Engineer: The target is the Miro domain of Arabidopsis thaliana mitochondrial Rho GTPase 3: PKPIRIVVVGEKGSGKSSLIMAAARNTFHPNIPSLLPYTNLPSEFFPDRIPATVIDTSSRPEDKGKVVKEVRQADAIVLTFAFDRPETLDRLSKYWLPLFRQLEVRVPIIVAGYEVDNKEAYNHFSIEQITSALMKQYREVETSIQWSAQRLDQAKDVLYYAQKAVID

The starting binder is a nanobody: DVQLVESGGGLVQAGGSLRLSCAASGFTVSDYQMYWGRQAPGKGREWVSGIFGDSDITYYADSVKGRFTISRDNAKNTLYLQMNNLKPEDTALYYCARSNPESRAGVYWGQGTQVTVSS

Folding the sequences together gives this model.
Amino acid sequence: PKPIRIVVVGEKGSGKSSLIMAAARNTFHPNIPSLLPYTNLPSEFFPDRIPATVIDTSSRPEDKGKVVKEVRQADAIVLTFAFDRPETLDRLSKYWLPLFRQLEVRVPIIVAGYEVDNKEAYNHFSIEQITSALMKQYREVETSIQWSAQRLDQAKDVLYYAQKAVID
Amino acid sequence: DVQLVESGGGLVQAGGSLRLSCAASGFTVSDYQMYWGRQAPGKGREWVSGIFGDSDITYYADSVKGRFTISRDNAKNTLYLQMNNLKPEDTALYYCARSNPESRAGVYWGQGTQVTVSS
């Protein structure tokens, strides 16, 4: 079957490229490129055996048109934020979700929260605590999933749930 | 300079209510995610509630959900925490906080206001 197009969006510092690398390579790399090429995941990669193309996007303002084009062609959207960068969370409701409504996006949206496991991270709320009210307001969000460098299986779960939301 | 000044704490009986205020200066409260946190004696600091910048979307710790309400008044540049049905377990020093986009894990904290709930 045709690969599912999963488009990953979010602010600079929200962990877009890191998520893709963690999920695709089962490792975390601190020095990855700012924008990954299309990542083709074959059918064997998922329990459901449906292949996906994972599309990273640029956070630069001048690339907004390219991001909008990819969003319009997506089968599912992964919208990222980082727990240690509260501005990336704020932009979900300030910018990204309103933009998707303006564009009349009807595909499933998965919110992915990147948890940095270091001593400098301040305490923060769980993803369920943060996103429950957001998801009531934006019903197009199918679910929210936390992932971290310490739990790389969670990165695969993000992509799995995005794929699953398309086939269900 | 960023300043956060909390007020409205005090002694209250269990079941009572208090409203905390956080007067902000040096920035516009609607431009940032804002929070209330608290620290009980002998315990670590815990987050109580947050509010998204400019969207009025709010969220709460499970222990206070349904009893506390975070809000802001943009004209007064002030953040509020309405605390209802207070319990002795709510006794703590309460702080307001602002996100710090210049620091990966940092926040700006106020000095705190004491809330004491007697049984």

Where do they meet?

Analyst: With each chain numbered sequentially, not by an antibody scheme, the binder's CDR2 covers a helical patch around target Leu89, Asp90, Ile130 and Leu134. Framework Trp47 lies along the target loop from Tyr122 to Phe125, and CDR3 reaches target Asp84, Pro86 and Glu120. All structures and outcomes here are computed predictions, not laboratory measurements.

Engineer: What does Arg104Lys in CDR3 do?

Analyst: It is predicted to bind far worse. Arg104 forms a salt bridge with target Asp84, despite the like charge of target Arg85 nearby, while the lysine mutant cannot be placed reliably. Positive charge alone seems insufficient in this setting, and the start remains the working design.

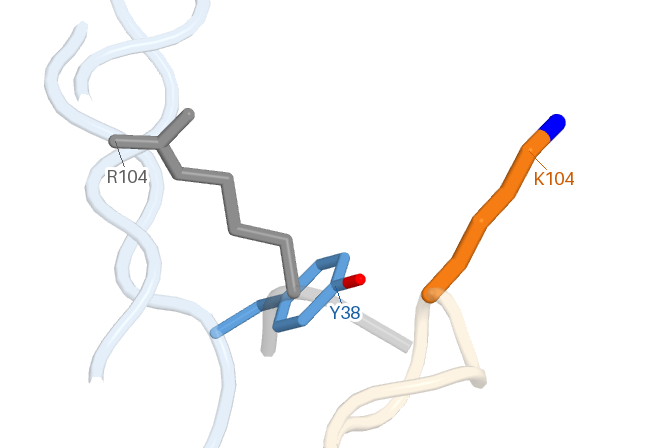
Arg104Lys near target Tyr38, with the old binder overlaid on the new pose, the old side chain gray, the new orange and the target blue. Here and below, any dashes link polar atoms that lie close in one sampled model; the text follows the consensus of the predictions, so the two can differ.

Engineer: And Gln33Leu + Ala105Asn?

Analyst: The modelled interface improves, and both are kept. In CDR1, Gln33 only grazes the target, whereas leucine rests against target Leu89 and Asp90, its backbone hydrogen bonding to the latter. In CDR3, position 105 leaves target Glu120 for packing and a backbone hydrogen bond with Asp84. Binder Pro101 also gains target Glu87. Neither mutation can be credited alone.

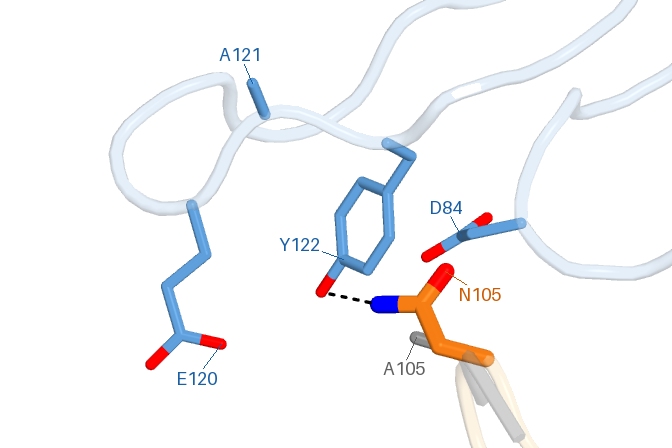
Ala105Asn with target Asp84, Glu120, Ala121 and Tyr122.

Engineer: How about Ile57Gln in CDR2?

Analyst: It comes out far behind in the prediction. Ile57 lies against target Ala133, Leu134 and Gln137, and the mutant has no dependable pose. A polar amide probably suits this largely nonpolar patch poorly.

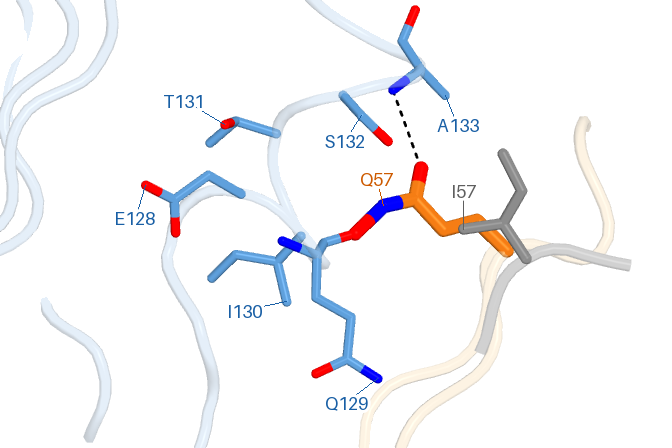
Ile57Gln with target Glu128 through Ala133, the old binder overlaid on the new pose.

Engineer: What about Leu33Asn + Tyr35Ile in CDR1?

Analyst: The predicted effect is strongly negative. Leu33 covers target Leu89 and Asp90, and Tyr35 touches target Pro86 and Phe125. With both replaced, no convincing complex emerges. Lost nonpolar packing is a plausible cause, at either position or both.

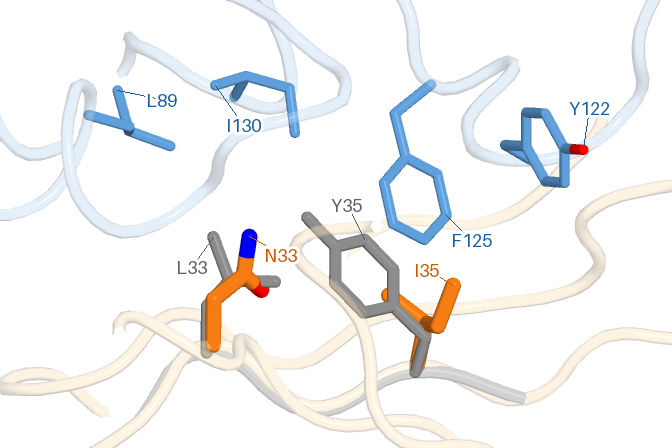
Leu33Asn + Tyr35Ile with target Leu89, Tyr122, Phe125 and Ile130, the old binder overlaid.

Engineer: What happens with Arg104Tyr?

Analyst: The modelled interface deteriorates sharply. Arginine touches target Val116 and pairs with Asp84, while the mutant's placement is uncertain. Tyrosine cannot form that salt bridge, which may matter for this version of CDR3.

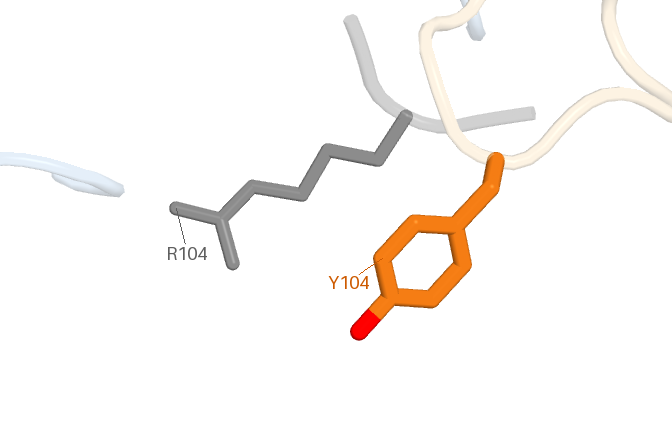
Arg104Tyr, the old binder overlaid, with no target residue close enough to draw.

Engineer: And Gly53Ser in CDR2?

Analyst: This is predicted to strengthen binding, and it joins the working design. The backbone hydrogen bond to target Asp90 persists, and serine adds one from its side chain. A small hydroxyl donor seems well matched to that carboxylate.

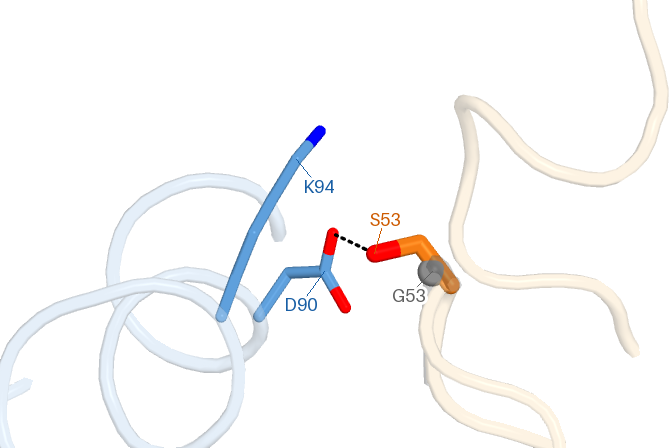
Gly53Ser with target Asp90 and Lys94.

Engineer: How does Phe52Ser + Ser53Phe fare?

Analyst: It is predicted to bind far worse. The swap removes the ring lying on target Leu89, Asp90 and Ser93, along with the hydroxyl bonded to Asp90, and leaves no trustworthy pose. Ring and hydroxyl apparently cannot trade places.

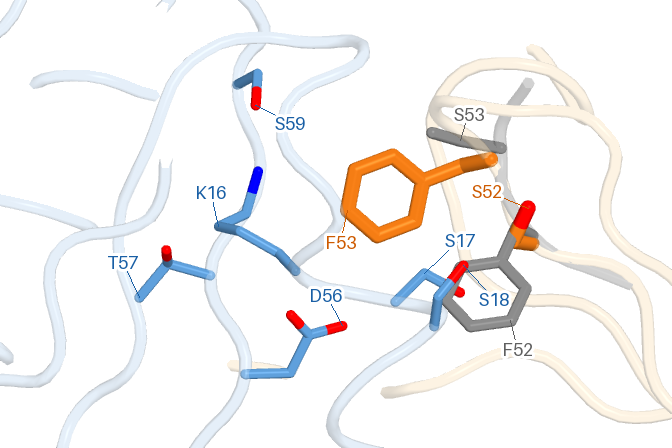
Phe52Ser + Ser53Phe with target Lys16, Ser17, Ser18 and Asp56, the old binder overlaid.

Engineer: What about Asn100Asp in CDR3?

Analyst: The predicted effect is positive, so it carries forward. Neither residue contacts the target consistently, and binder Arg104 loses its contacts with target Asp84 and Arg85, salt bridge included. The contacts do not explain the gain, but that bridge now looks dispensable.

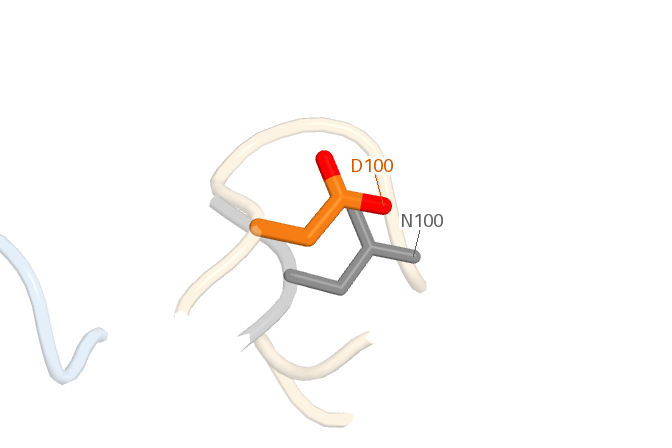
Asn100Asp, with no target residue close enough to draw.

Engineer: And Tyr59Trp in CDR2?

Analyst: It comes out behind in the prediction. Tryptophan keeps target Phe125 and Ile130 and adds Gln129, but binder Tyr35 loses target Pro86 and Phe125, and binder Asp31 loses its backbone hydrogen bond to target Lys94. The larger ring may push CDR1 out of position.

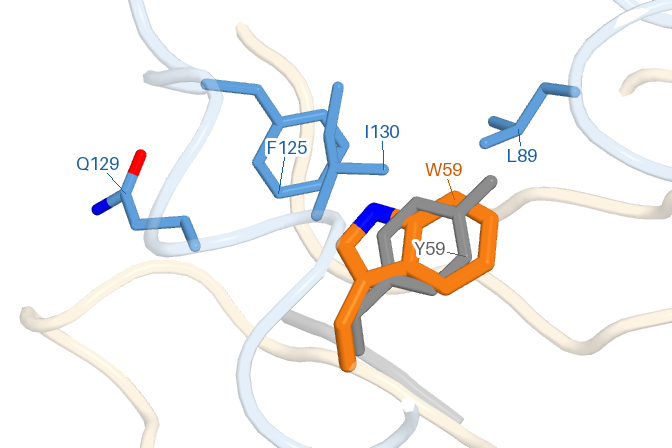
Tyr59Trp with target Leu89, Phe125, Gln129 and Ile130.

Engineer: What does Arg104Pro do?

Analyst: The prediction is about the same, so arginine stays. Neither residue holds a steady target contact here, which may explain the tolerance. Binder Asn105 gains hydrogen bonds to target Asn118 and Glu120, while binder Asp62 loses one to target Gln129.

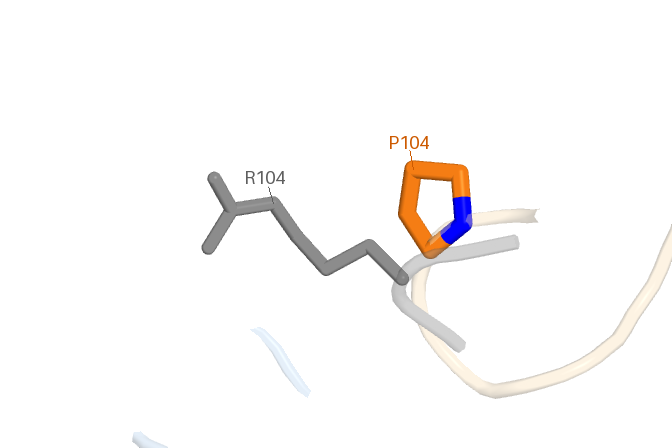
Arg104Pro, with no target residue within drawing range.

Engineer: How about Asp54Gln in CDR2?

Analyst: It is predicted to bind better and is kept. Both residues merely brush target Lys94, so the contacts offer no explanation. Removing a negative charge in the neighbourhood of target Asp90 might help, but that is conjecture.

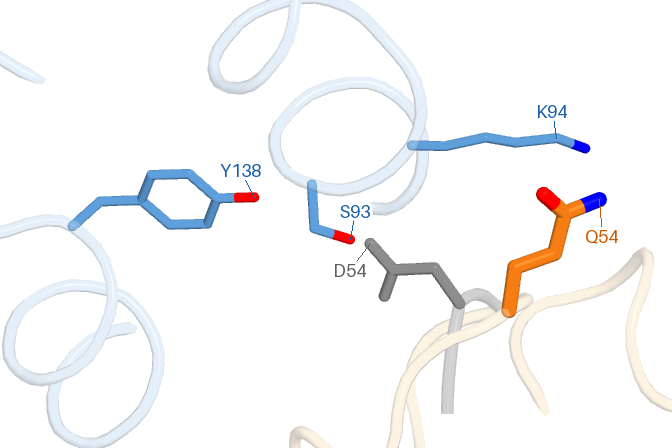
Asp54Gln with target Ser93, Lys94 and Tyr138.

Engineer: And Gly106Pro + Val107Tyr in CDR3?

Analyst: The predicted effect is neutral, and neither is adopted. Where the old residues hardly reach the target, proline meets target Pro86 and tyrosine hydrogen bonds to target Glu120. Losses elsewhere, including binder Tyr35 against target Pro86, may offset those gains.

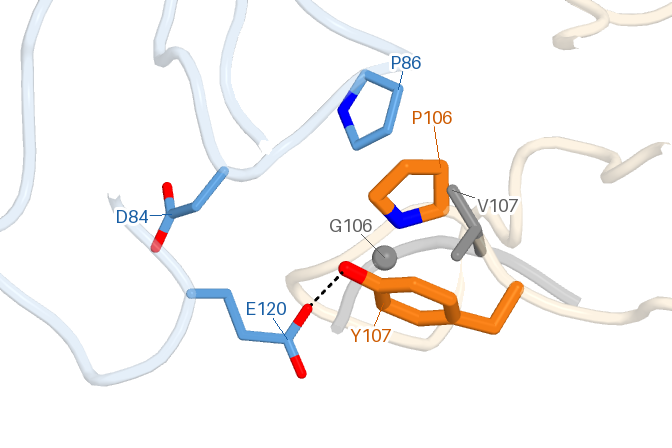
Gly106Pro + Val107Tyr with target Asp84, Pro86 and Glu120.

Engineer: What happens with Tyr59Met?

Analyst: It comes out slightly ahead in the prediction and enters the working design. Methionine keeps target Phe125 and Ile130 but gives up Gln129. Binder Phe52 trades target Ser93 for Leu134, and binder Ile57 gains target Tyr138. A flexible nonpolar chain may let CDR2 settle better than either ring does.

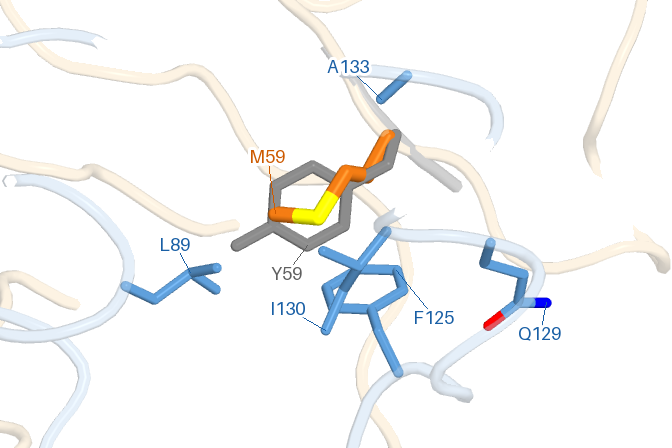
Tyr59Met with target Leu89, Phe125, Gln129, Ile130 and Ala133.

Engineer: What does Arg104Tyr do in this working design?

Analyst: The prediction is essentially unchanged, and arginine is retained. Its salt bridge, now to target Glu120, disappears, and tyrosine finds no lasting partner, though binder Asn105 gains a hydrogen bond to that glutamate's backbone. The same mutation is very costly in the earlier design, so the intervening changes seem to reduce reliance on arginine.

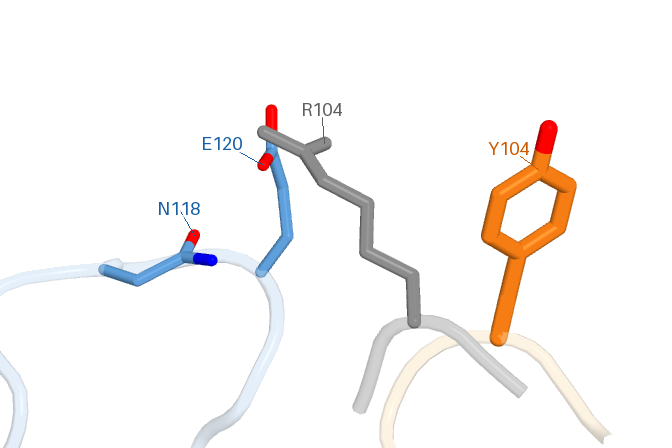
Arg104Tyr with target Asn118 and Glu120.

Engineer: And Thr58Leu in CDR2?

Analyst: It comes out level in the prediction and is not kept. Either side chain only skims target Ala133, so extra nonpolar surface probably has little to cover. Framework contacts with the target loop rearrange without net benefit.

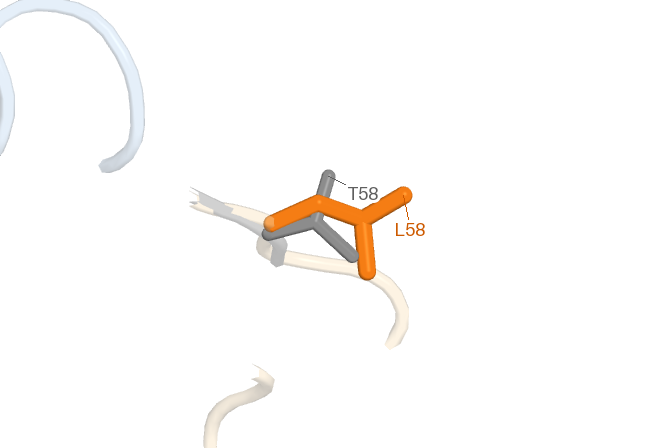
Thr58Leu, with no target residue near enough to show.

Engineer: How does Gly50Phe in CDR2 fare?

Analyst: It is predicted to weaken binding greatly. Glycine scarcely meets target Phe125, whereas the new ring contacts both Phe125 and Leu89. However, binder Tyr35 loses target Phe125, binder Leu33 loses target Pro86, and binder Trp47 shifts its hydrogen bond from target Asn123 to Tyr122. The ring probably crowds its neighbours.

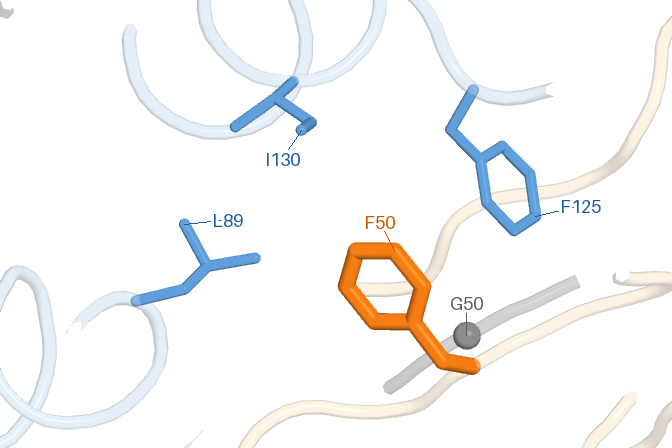
Gly50Phe with target Leu89, Phe125 and Ile130.

Engineer: What about Ser99Arg in CDR3?

Analyst: The modelled interface deteriorates. Like serine, arginine touches target Pro86, and it adds hydrogen bonds to target Tyr122 and the Asp84 backbone. Yet binder Leu33 and Tyr35 both lose that proline, suggesting that the long side chain displaces more useful packing.

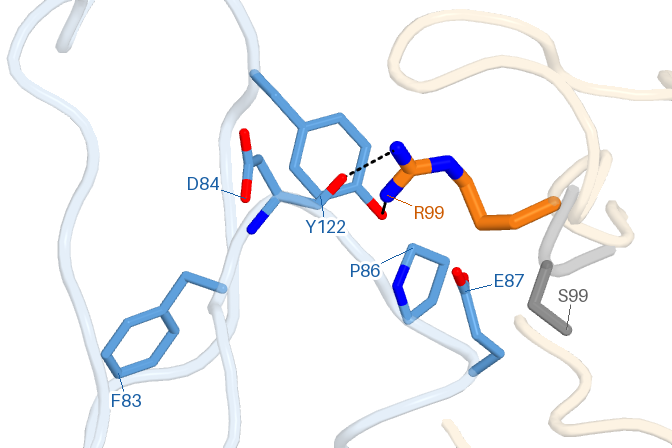
Ser99Arg with target Phe83, Asp84, Pro86, Glu87 and Tyr122.

Engineer: And Gly106Pro alone?

Analyst: Predicted binding hardly moves, so glycine stays. Both residues make only glancing contact with target Pro86. Binder Met59 gains target Leu89 as binder Leu33 loses it, among other shifts that appear to cancel.

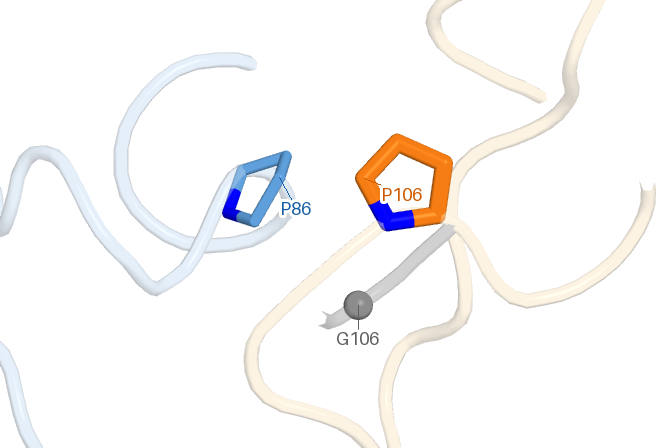
Gly106Pro with target Pro86, the old binder overlaid on the new pose.

Engineer: What does Phe52Trp do?

Analyst: The mutant is predicted to bind far worse. Tryptophan retains phenylalanine's contacts with target Leu89, Asp90 and Leu134, adds Ser93, Ile130 and Ala133, and hydrogen bonds to the Leu89 backbone. Binder Ile57 loses target Leu134, and binder Arg104 its bridge to target Glu120. Crowding is possible, but the contacts do not explain so large a drop.

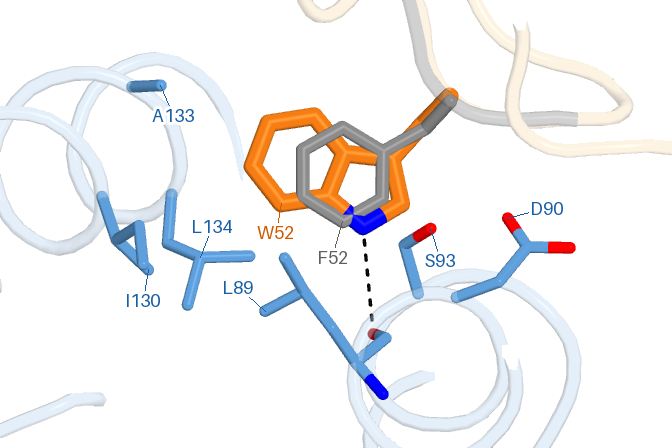
Phe52Trp with target Leu89, Asp90, Ser93, Ile130, Ala133 and Leu134.

Engineer: Which design is best overall?

Analyst: The one carrying Gln33Leu + Gly53Ser + Asp54Gln + Tyr59Met + Asn100Asp + Ala105Asn. It has a confidently modelled interface and is predicted to bind far better than the start. Its sequence is: DVQLVESGGGLVQAGGSLRLSCAASGFTVSDYLMYWGRQAPGKGREWVSGIFSQSDITMYADSVKGRFTISRDNAKNTLYLQMNNLKPEDTALYYCARSDPESRNGVYWGQGTQVTVSS

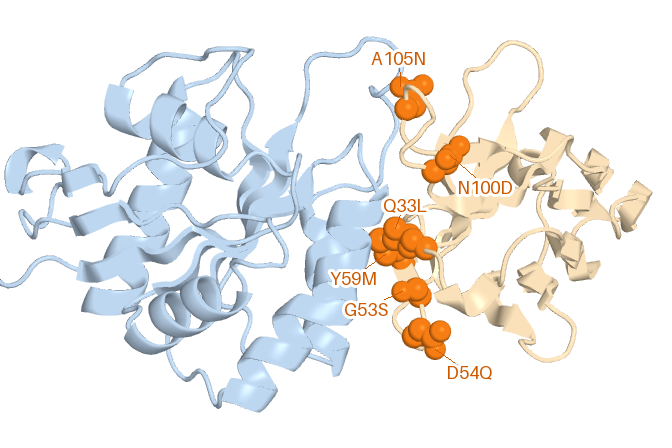
The final complex, target pale blue and binder pale orange, with side chains that differ from the start as orange spheres.

Engineer: What does this target want from a binder?

Analyst: The predictions favor a closely fitted nonpolar centre. Binder Leu33 and Tyr35 cover target Pro86, Leu89 and Phe125, while binder Phe52, Ile57 and a flexible Met59 span target Leu89, Ile130, Ala133 and Leu134. Framework Trp47 holds the target loop at Asn123 to Phe125.

Around that centre they favor compact hydrogen bonding groups: binder Ser53 at target Asp90 and, in the final model, binder Asn105 at target Asn118 and Glu120. Binder Gln54 and Asp100 are favored without a clear contact explanation, and the need for Arg104 depends on the surrounding sequence.

They disfavor a polar amide at binder position 57, tryptophan at 52 or 59, and bulk at 50 or 99. Those larger side chains add contacts of their own while their neighbours lose some, so a mutation is best judged across the whole interface.